Biochemist: The starting design is a nanobody against 2-aminomuconate deaminase from Burkholderiaceae.

Target: MDTSDALPAGGHYNKWRVVGDLMFFAGQVPRDDDRKILGETLEEQTVATIRNVQKVLQSAGCDLKDLVQIRAYLADPSDFSRFNSVYAEVMGEIRPPRTMISCQLNGVLVEIDGVAAKPSV

Nanobody: QVQLVESGGGPVEAGGSLRLSCAASGRTSLILFLAWFRQAPGKEREFLSVLELYDGSISIADSVKGRFTMSRDPAKITVYLQMNGLKPEDTAVYYCAAKTNLAGPVLSDPDEYADWGQGTQVTVSS

Structure prediction before any mutation:
């Protein structure tokens, strides 16, 4: 077979996109800009992931308080209780609607995506 | 809960240097930020610096930039404040503070921090 059907693979996506007042952000993982994993424990990786969510929100003029929905993905369903504990502490008073499932992740323990509503001023 | 213990304060002559340390214990895996503040007599607590623990980034207040630097021990949850060129107006109690949530965005606001050390006195003689 010739090479004309070979398509590049990779992460071809925007970090976020705005439609009307809604800001949609791509899944955040506990990695730095060099793709190095931030943290070894579920708790450390959850902190790093939520901070990365905050950073992507801030790049679009939003913050955690503007979240209207999030989805959390855990590599290991037995981590649910630990995730909930650290998530509650990190988020403080901020309680967006949340869906959580377990699924295989690419080398990390937690991933989060979601939607924010842009602040009016 | 996070417990913080500052050390390294004391008397120092103007122009001198001190290195403060802050050792964290307890639920240290939840610490997002460690910050240095100071409080001179009759004054409100003043922000000096903050370390973001998971990526190592540091911010330093403009008022002490160039004289104070913050660092951490990579082997443990201990942060340092190196203070050079000390002046009598640097006389204060120096505090370490920890923040374990992201709800409040203003890292220079002492009200954002729930866990505080007892403080260490720095006295700069003229």

How does it sit?

Structural biologist: Structures and binding changes here are computed, not measured, reflecting how a prediction model builds and rates each variant's interface. Numbering is sequential along each chain, with no antibody scheme.

The nanobody covers a mostly helical surface. In CDR3, Leu102 nestles among target Ile50, Arg51, Gln54, Leu64 and Val90, while its backbone hydrogen-bonds to Gln54 and the Val90 backbone. In CDR2, Glu52 and Asp55 form salt bridges with target Arg51 and Lys55, respectively. In CDR1, Arg27 pairs with target Glu89, and Leu30 and Leu32 add packing.

Biochemist: The first step changes binder Phe33 to Trp and Asn101 to Phe. What happens?

Structural biologist: Phe33 grazes target Arg51, and Asn101 rests on target Val90. Computed binding goes down, so the starting design remains our template, the best so far and the base for each new step. The variant has no reliable placement. Added bulk may crowd the interface, but neither mutation can be singled out.

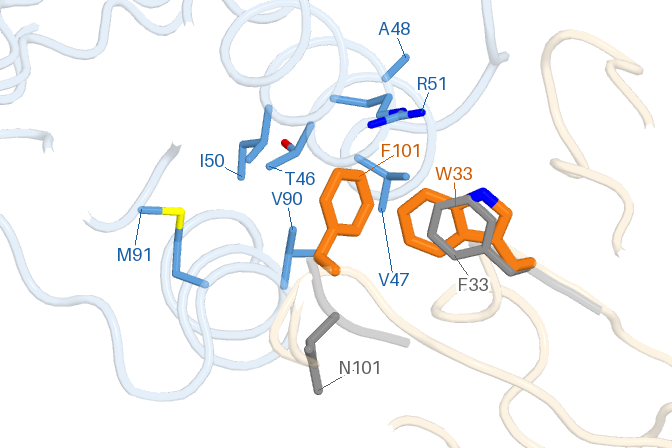
Phe33 to Trp and Asn101 to Phe are overlaid on the earlier pose near target Arg51 and Val90, with old side chains gray, new ones orange and target residues blue. Only one of the repeated predictions is pictured each time, with dashes for its possible hydrogen bonds; only those that persist from model to model count as bonds in the text.

Biochemist: What about Leu102 to His with Ala103 to Tyr?

Structural biologist: Leu102 occupies that largely hydrophobic pocket, and Ala103 touches target Ile94. The pair ranks far lower, with no dependable pose. Polar histidine may suit the pocket poorly, though the large tyrosine could also contribute.

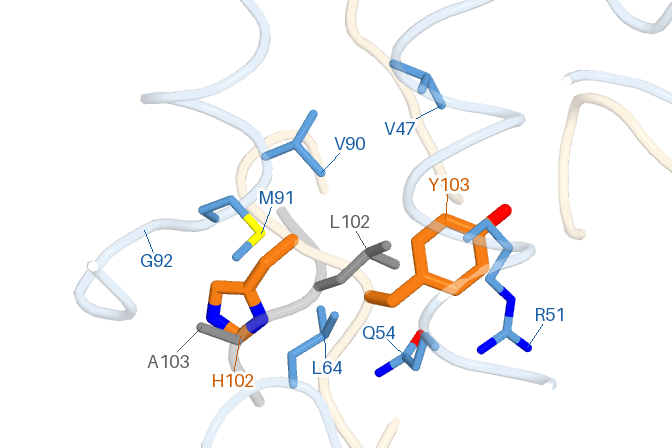
Leu102 to His and Ala103 to Tyr are overlaid on the earlier pose near target Gln54, Leu64 and Val90.

Biochemist: And Leu102 to Trp alone?

Structural biologist: Leucine lies against target Ile50, Leu64 and Val90, and replacing it is predicted to destabilize the complex greatly. The new contacts are uncertain. Since tryptophan is also hydrophobic, I infer that size and shape matter here.

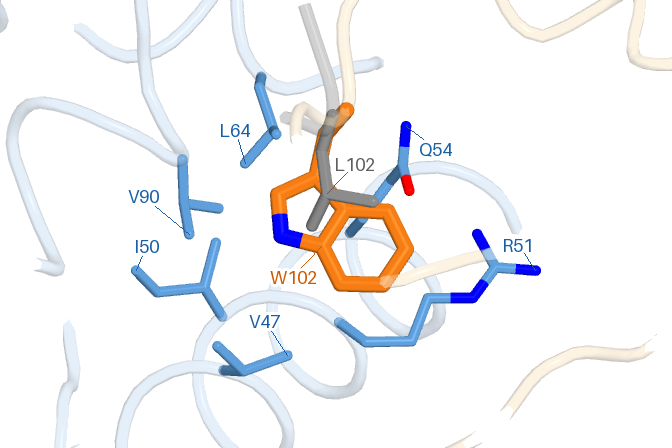
Leu102 to Trp is shown among target Ile50, Leu64 and Val90.

Biochemist: Next come Ser29 to Lys, Tyr54 to Leu and Asp55 to Arg.

Structural biologist: Ser29 brushes target Glu44, Tyr54 leans on and hydrogen-bonds to target Arg51, and Asp55 pairs with target Lys55. Computed binding goes up sharply, and this becomes the template.

Leu54 now lies against target Leu38, Glu44 and Ala48. Arg55 hydrogen-bonds to target Asn52, despite sitting near the target's positive Arg51 and Lys55, while Lys29 finds no consistent partner. The new packing and hydrogen bond may outweigh the lost salt bridge and any repulsion, but the credit belongs to the set.

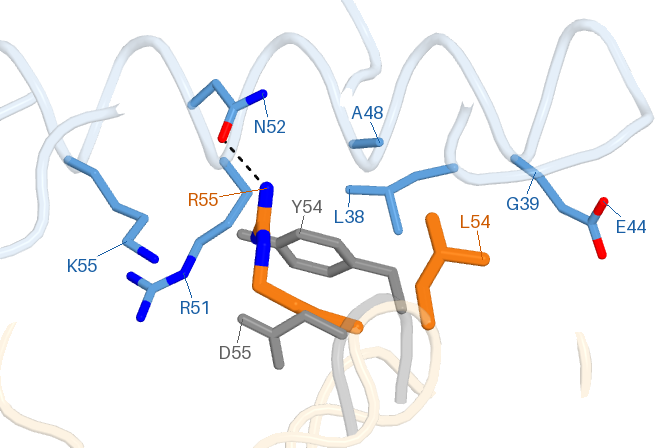
Tyr54 to Leu and Asp55 to Arg are shown with target Leu38, Ala48, Arg51, Asn52 and Lys55.

Biochemist: How do Leu102 to Ile and Pro105 to Met fare?

Structural biologist: Leu102 fills its pocket, and Pro105 rests against target Asp63. This variant ranks far lower. Ile102 reaches the same pocket residues but loses the backbone hydrogen bond to target Val90, and binder Asn101 also loses contact with that valine. Met105 only skims the surface. Isoleucine's branching or the loss of rigid proline may shift the loop.

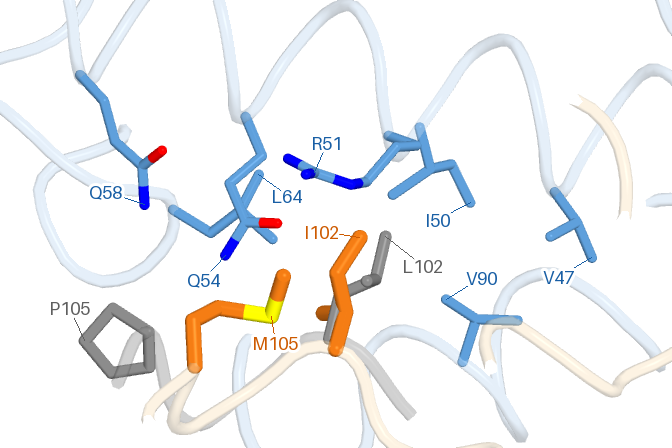
Leu102 to Ile and Pro105 to Met are shown with target Gln54, Gln58 and Val90.

Biochemist: What about Phe33 to Tyr, Arg55 to Pro and Leu102 to Met?

Structural biologist: In this template, Phe33 presses on target Arg51, Arg55 bonds to target Asn52, and Leu102 holds the pocket. The combination is predicted to be very harmful. Met102 stays in the pocket without the backbone bond to target Gln54, Pro55 loses the Asn52 bond, and Tyr33 hardly reaches Arg51. These losses may add up, even though binder Thr100 gains a hydrogen bond to target Glu89.

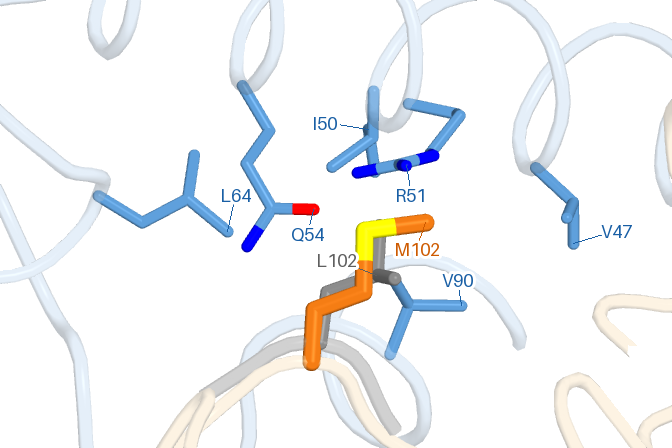
Leu102 to Met is shown among target Val47, Ile50, Gln54 and Val90.

Biochemist: And Arg27 to His, Leu32 to Glu and Pro105 to Tyr?

Structural biologist: Arg27 has no stable partner in this template, Leu32 covers target Val47 and Val90, and Pro105 meets target Asp63. Computed binding goes down steeply, and no trustworthy pose emerges. Burying a carboxylate against valines is a plausible cost, though the other mutations may matter too.

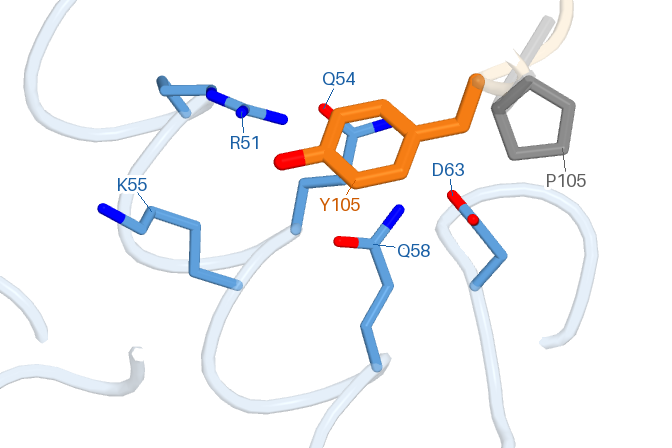
Pro105 to Tyr is overlaid on the earlier pose near target Gln58 and Asp63.

Biochemist: Suppose we combine Leu54 to Tyr, Leu102 to Tyr and Pro105 to Gly?

Structural biologist: Leu54 contacts target Leu38, Glu44 and Ala48, Leu102 sits in the pocket, and Pro105 adjoins target Asp63. The result ranks far lower, with its placement unresolved. Tyrosine might overfill the pocket, and glycine might loosen CDR3.

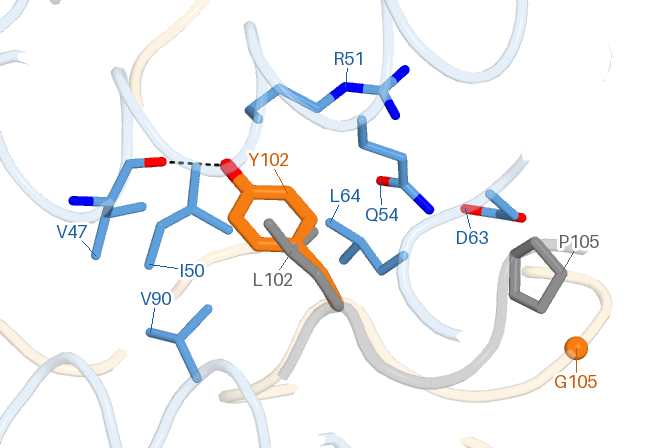
Leu102 to Tyr and Pro105 to Gly are shown with target Asp63, Leu64 and Val90.

Biochemist: What does Leu54 to Pro do by itself?

Structural biologist: Leu54 spans target Leu38, Glu44 and Ala48. Proline is predicted to destabilize the complex severely. It keeps Leu38 and Ala48 but misses Glu44, and binder Ala103 and Pro105 lose their packing too. Its shorter reach or constrained backbone may alter how the whole nanobody sits.

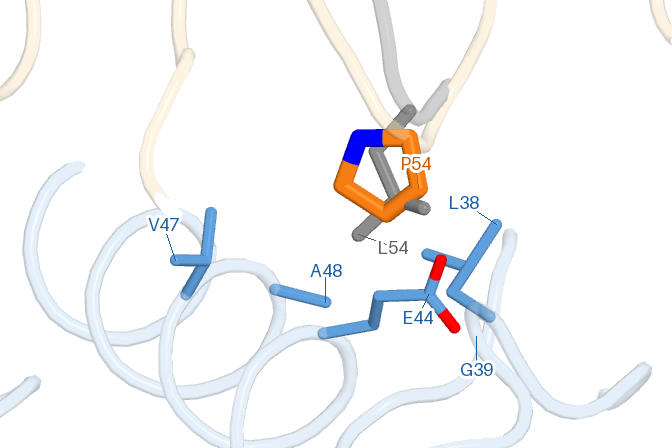
Leu54 to Pro is shown beside target Leu38, Glu44 and Ala48.

Biochemist: And Glu52 to Ile?

Structural biologist: Glu52 lies along target Arg51 and forms a salt bridge with it. This mutation is predicted to be very harmful, leaving no credible pose. The charge pairing is probably important, perhaps especially with binder Arg55 close to that same arginine.

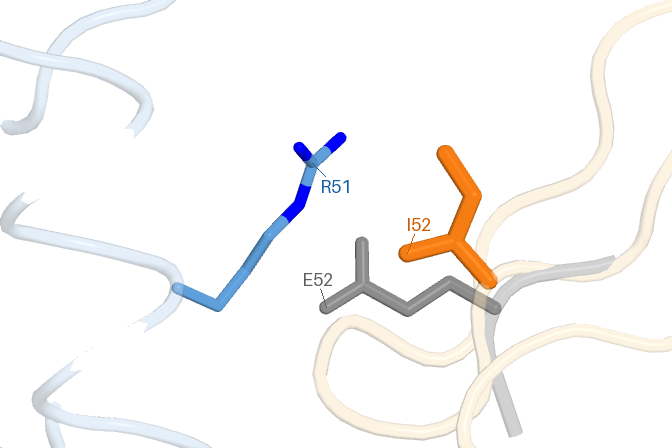
Glu52 to Ile is overlaid on the earlier pose beside target Arg51.

Biochemist: How about Leu30 to Ile with Leu32 to Ile?

Structural biologist: Leu30 only grazes target Glu89 here, while Leu32 covers target Val47 and Val90. The pair ranks higher and becomes the template. Ile30 settles against target Val86 and Glu89, and Ile32 keeps its predecessor's partners. Binder Arg27 regains its salt bridge to target Glu89, and binder Lys29 reaches target Thr41 and Glu44. Branching nearer the backbone may seat CDR1 more snugly while keeping it hydrophobic, though either mutation could be responsible.

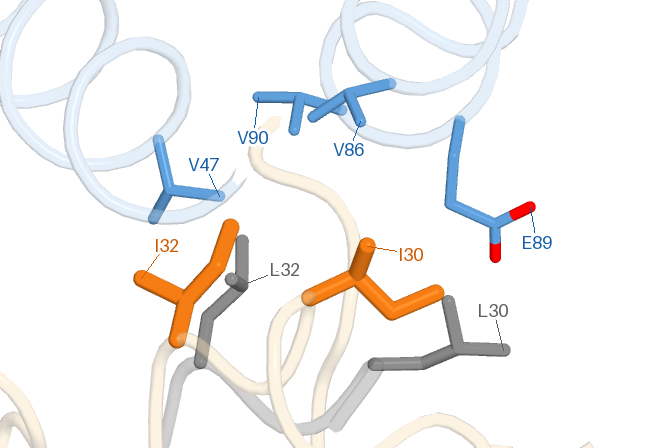
Leu30 to Ile and Leu32 to Ile are shown with target Val47, Val86, Glu89 and Val90.

Biochemist: What happens with Asn101 to Ser?

Structural biologist: Asn101 rests on target Val90. Serine is predicted to stabilize the complex, so it joins the template. It hydrogen-bonds to the Val90 backbone. Meanwhile, binder Lys29 takes over from Arg27 in pairing with target Glu89, and binder Ile30 meets target Glu43. A small polar side chain probably fits this spot well, which is consistent with the earlier decline in the variant carrying Phe101.

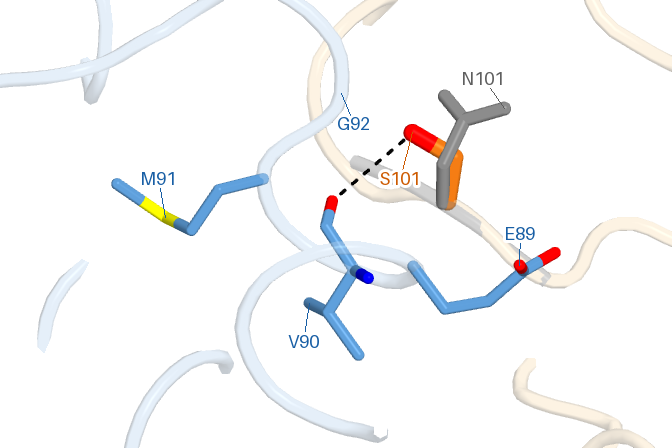
Asn101 to Ser is shown beside target Glu89, Val90 and Met91.

Biochemist: And Leu102 to Thr?

Structural biologist: Leu102 still touches target Ile50, Arg51, Gln54, Leu64 and Val90. Computed binding goes down a long way. Threonine preserves the backbone hydrogen bonds and adds a bond to the Val90 backbone, yet loses the packing against Ile50, Arg51 and Gln54. Extra hydrogen bonding apparently cannot substitute for filling the pocket.

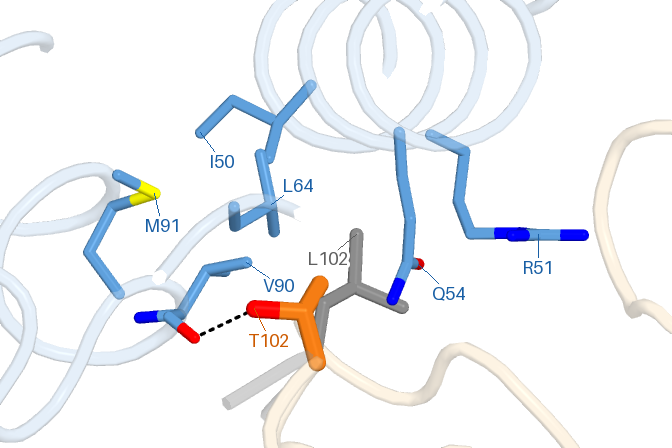
Leu102 to Thr is shown among target Ile50, Gln54, Leu64 and Val90.

Biochemist: What about Phe33 to Tyr with Leu102 to Asn?

Structural biologist: Both original residues contact target Arg51, Leu102 from within the pocket. The pair ranks far lower and cannot be placed reliably. Asparagine may be too polar for the pocket, though tyrosine's share is unknown.

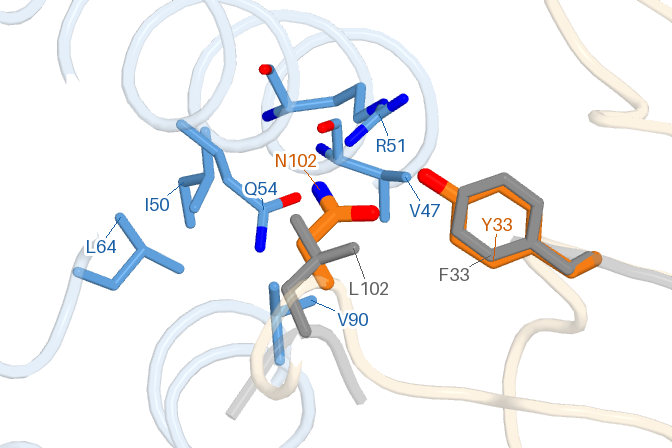
Phe33 to Tyr and Leu102 to Asn are overlaid on the earlier pose near target Arg51, Leu64 and Val90.

Biochemist: And Leu54 to Glu, Arg55 to Tyr and Leu102 to Asn?

Structural biologist: Leu54 now lies on target Glu44 and Val47, Arg55 contacts target Asn52 and Lys55, and Leu102 occupies the pocket. Together these mutations are predicted to be very harmful. Without a dependable pose, I can only suggest repulsion between binder Glu54 and target Glu44, alongside lost hydrophobic packing.

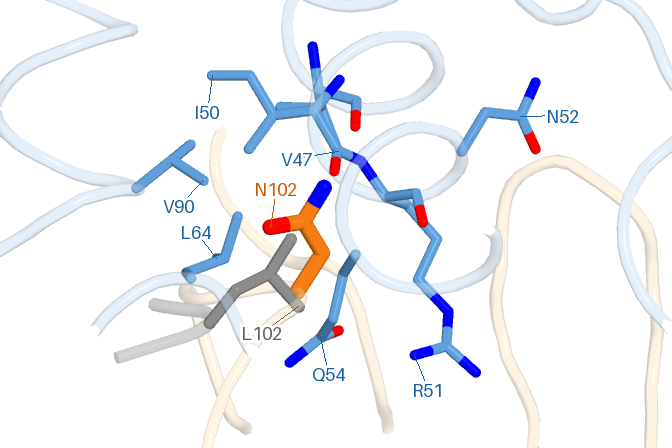
Leu102 to Asn is overlaid on the earlier pose near target Ile50, Leu64 and Val90.

Biochemist: What does Ala103 to Met do?

Structural biologist: Ala103 touches Ile94 in a target loop. Computed binding goes down. Methionine spreads over target Gly92, Glu93 and Ile94, so the contacts alone don't explain the decline.

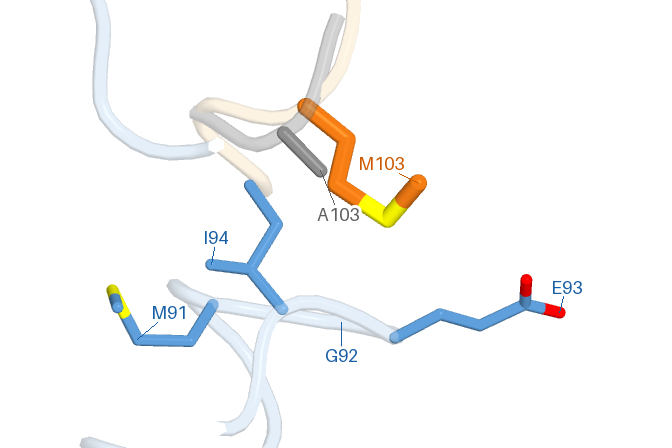
Ala103 to Met is shown beside target Gly92, Glu93 and Ile94.

Biochemist: Which design ranks highest overall?

Structural biologist: This one: QVQLVESGGGPVEAGGSLRLSCAASGRTKIIIFLAWFRQAPGKEREFLSVLELLRGSISIADSVKGRFTMSRDPAKITVYLQMNGLKPEDTAVYYCAAKTSLAGPVLSDPDEYADWGQGTQVTVSS

It carries Ser29 to Lys, Leu30 to Ile, Leu32 to Ile, Tyr54 to Leu, Asp55 to Arg and Asn101 to Ser. It ranks far higher than the start, with a confidently predicted interface.

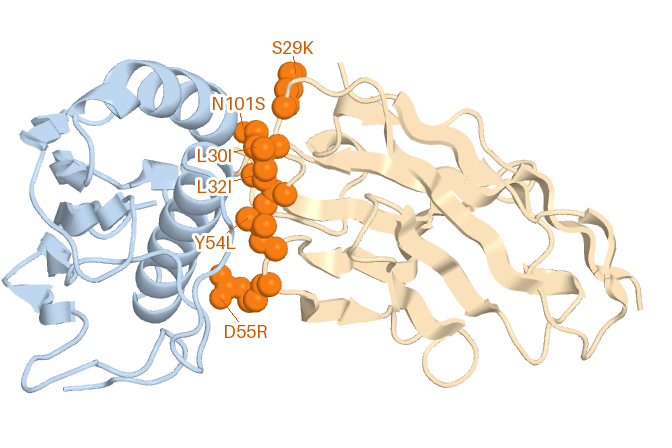
The final complex is shown with the target pale blue, the binder pale orange and side chains that differ from the start as orange spheres.

Biochemist: So what does this target want from a binder?

Structural biologist: The predictions favor Leu102 in the pocket lined by target Ile50, Leu64 and Val90, with its backbone hydrogen bonds intact and small neighbors, Ser101 and Ala103. They also favor acidic Glu52 against target Arg51, and hydrophobic Leu54 beside target Glu44 and Val47. Ile30 and Ile32 supply branched packing around target Val47, while Lys29 and Arg55 offer polar partners for target Glu89 and Asn52, although those four have support only from combined mutations.

The predictions argue against bulky or polar replacements for binder Leu102, removing the charge at 52, proline at 54 and methionine at 103. Binder Phe33 and Pro105 seem worth keeping too, though neither is changed alone.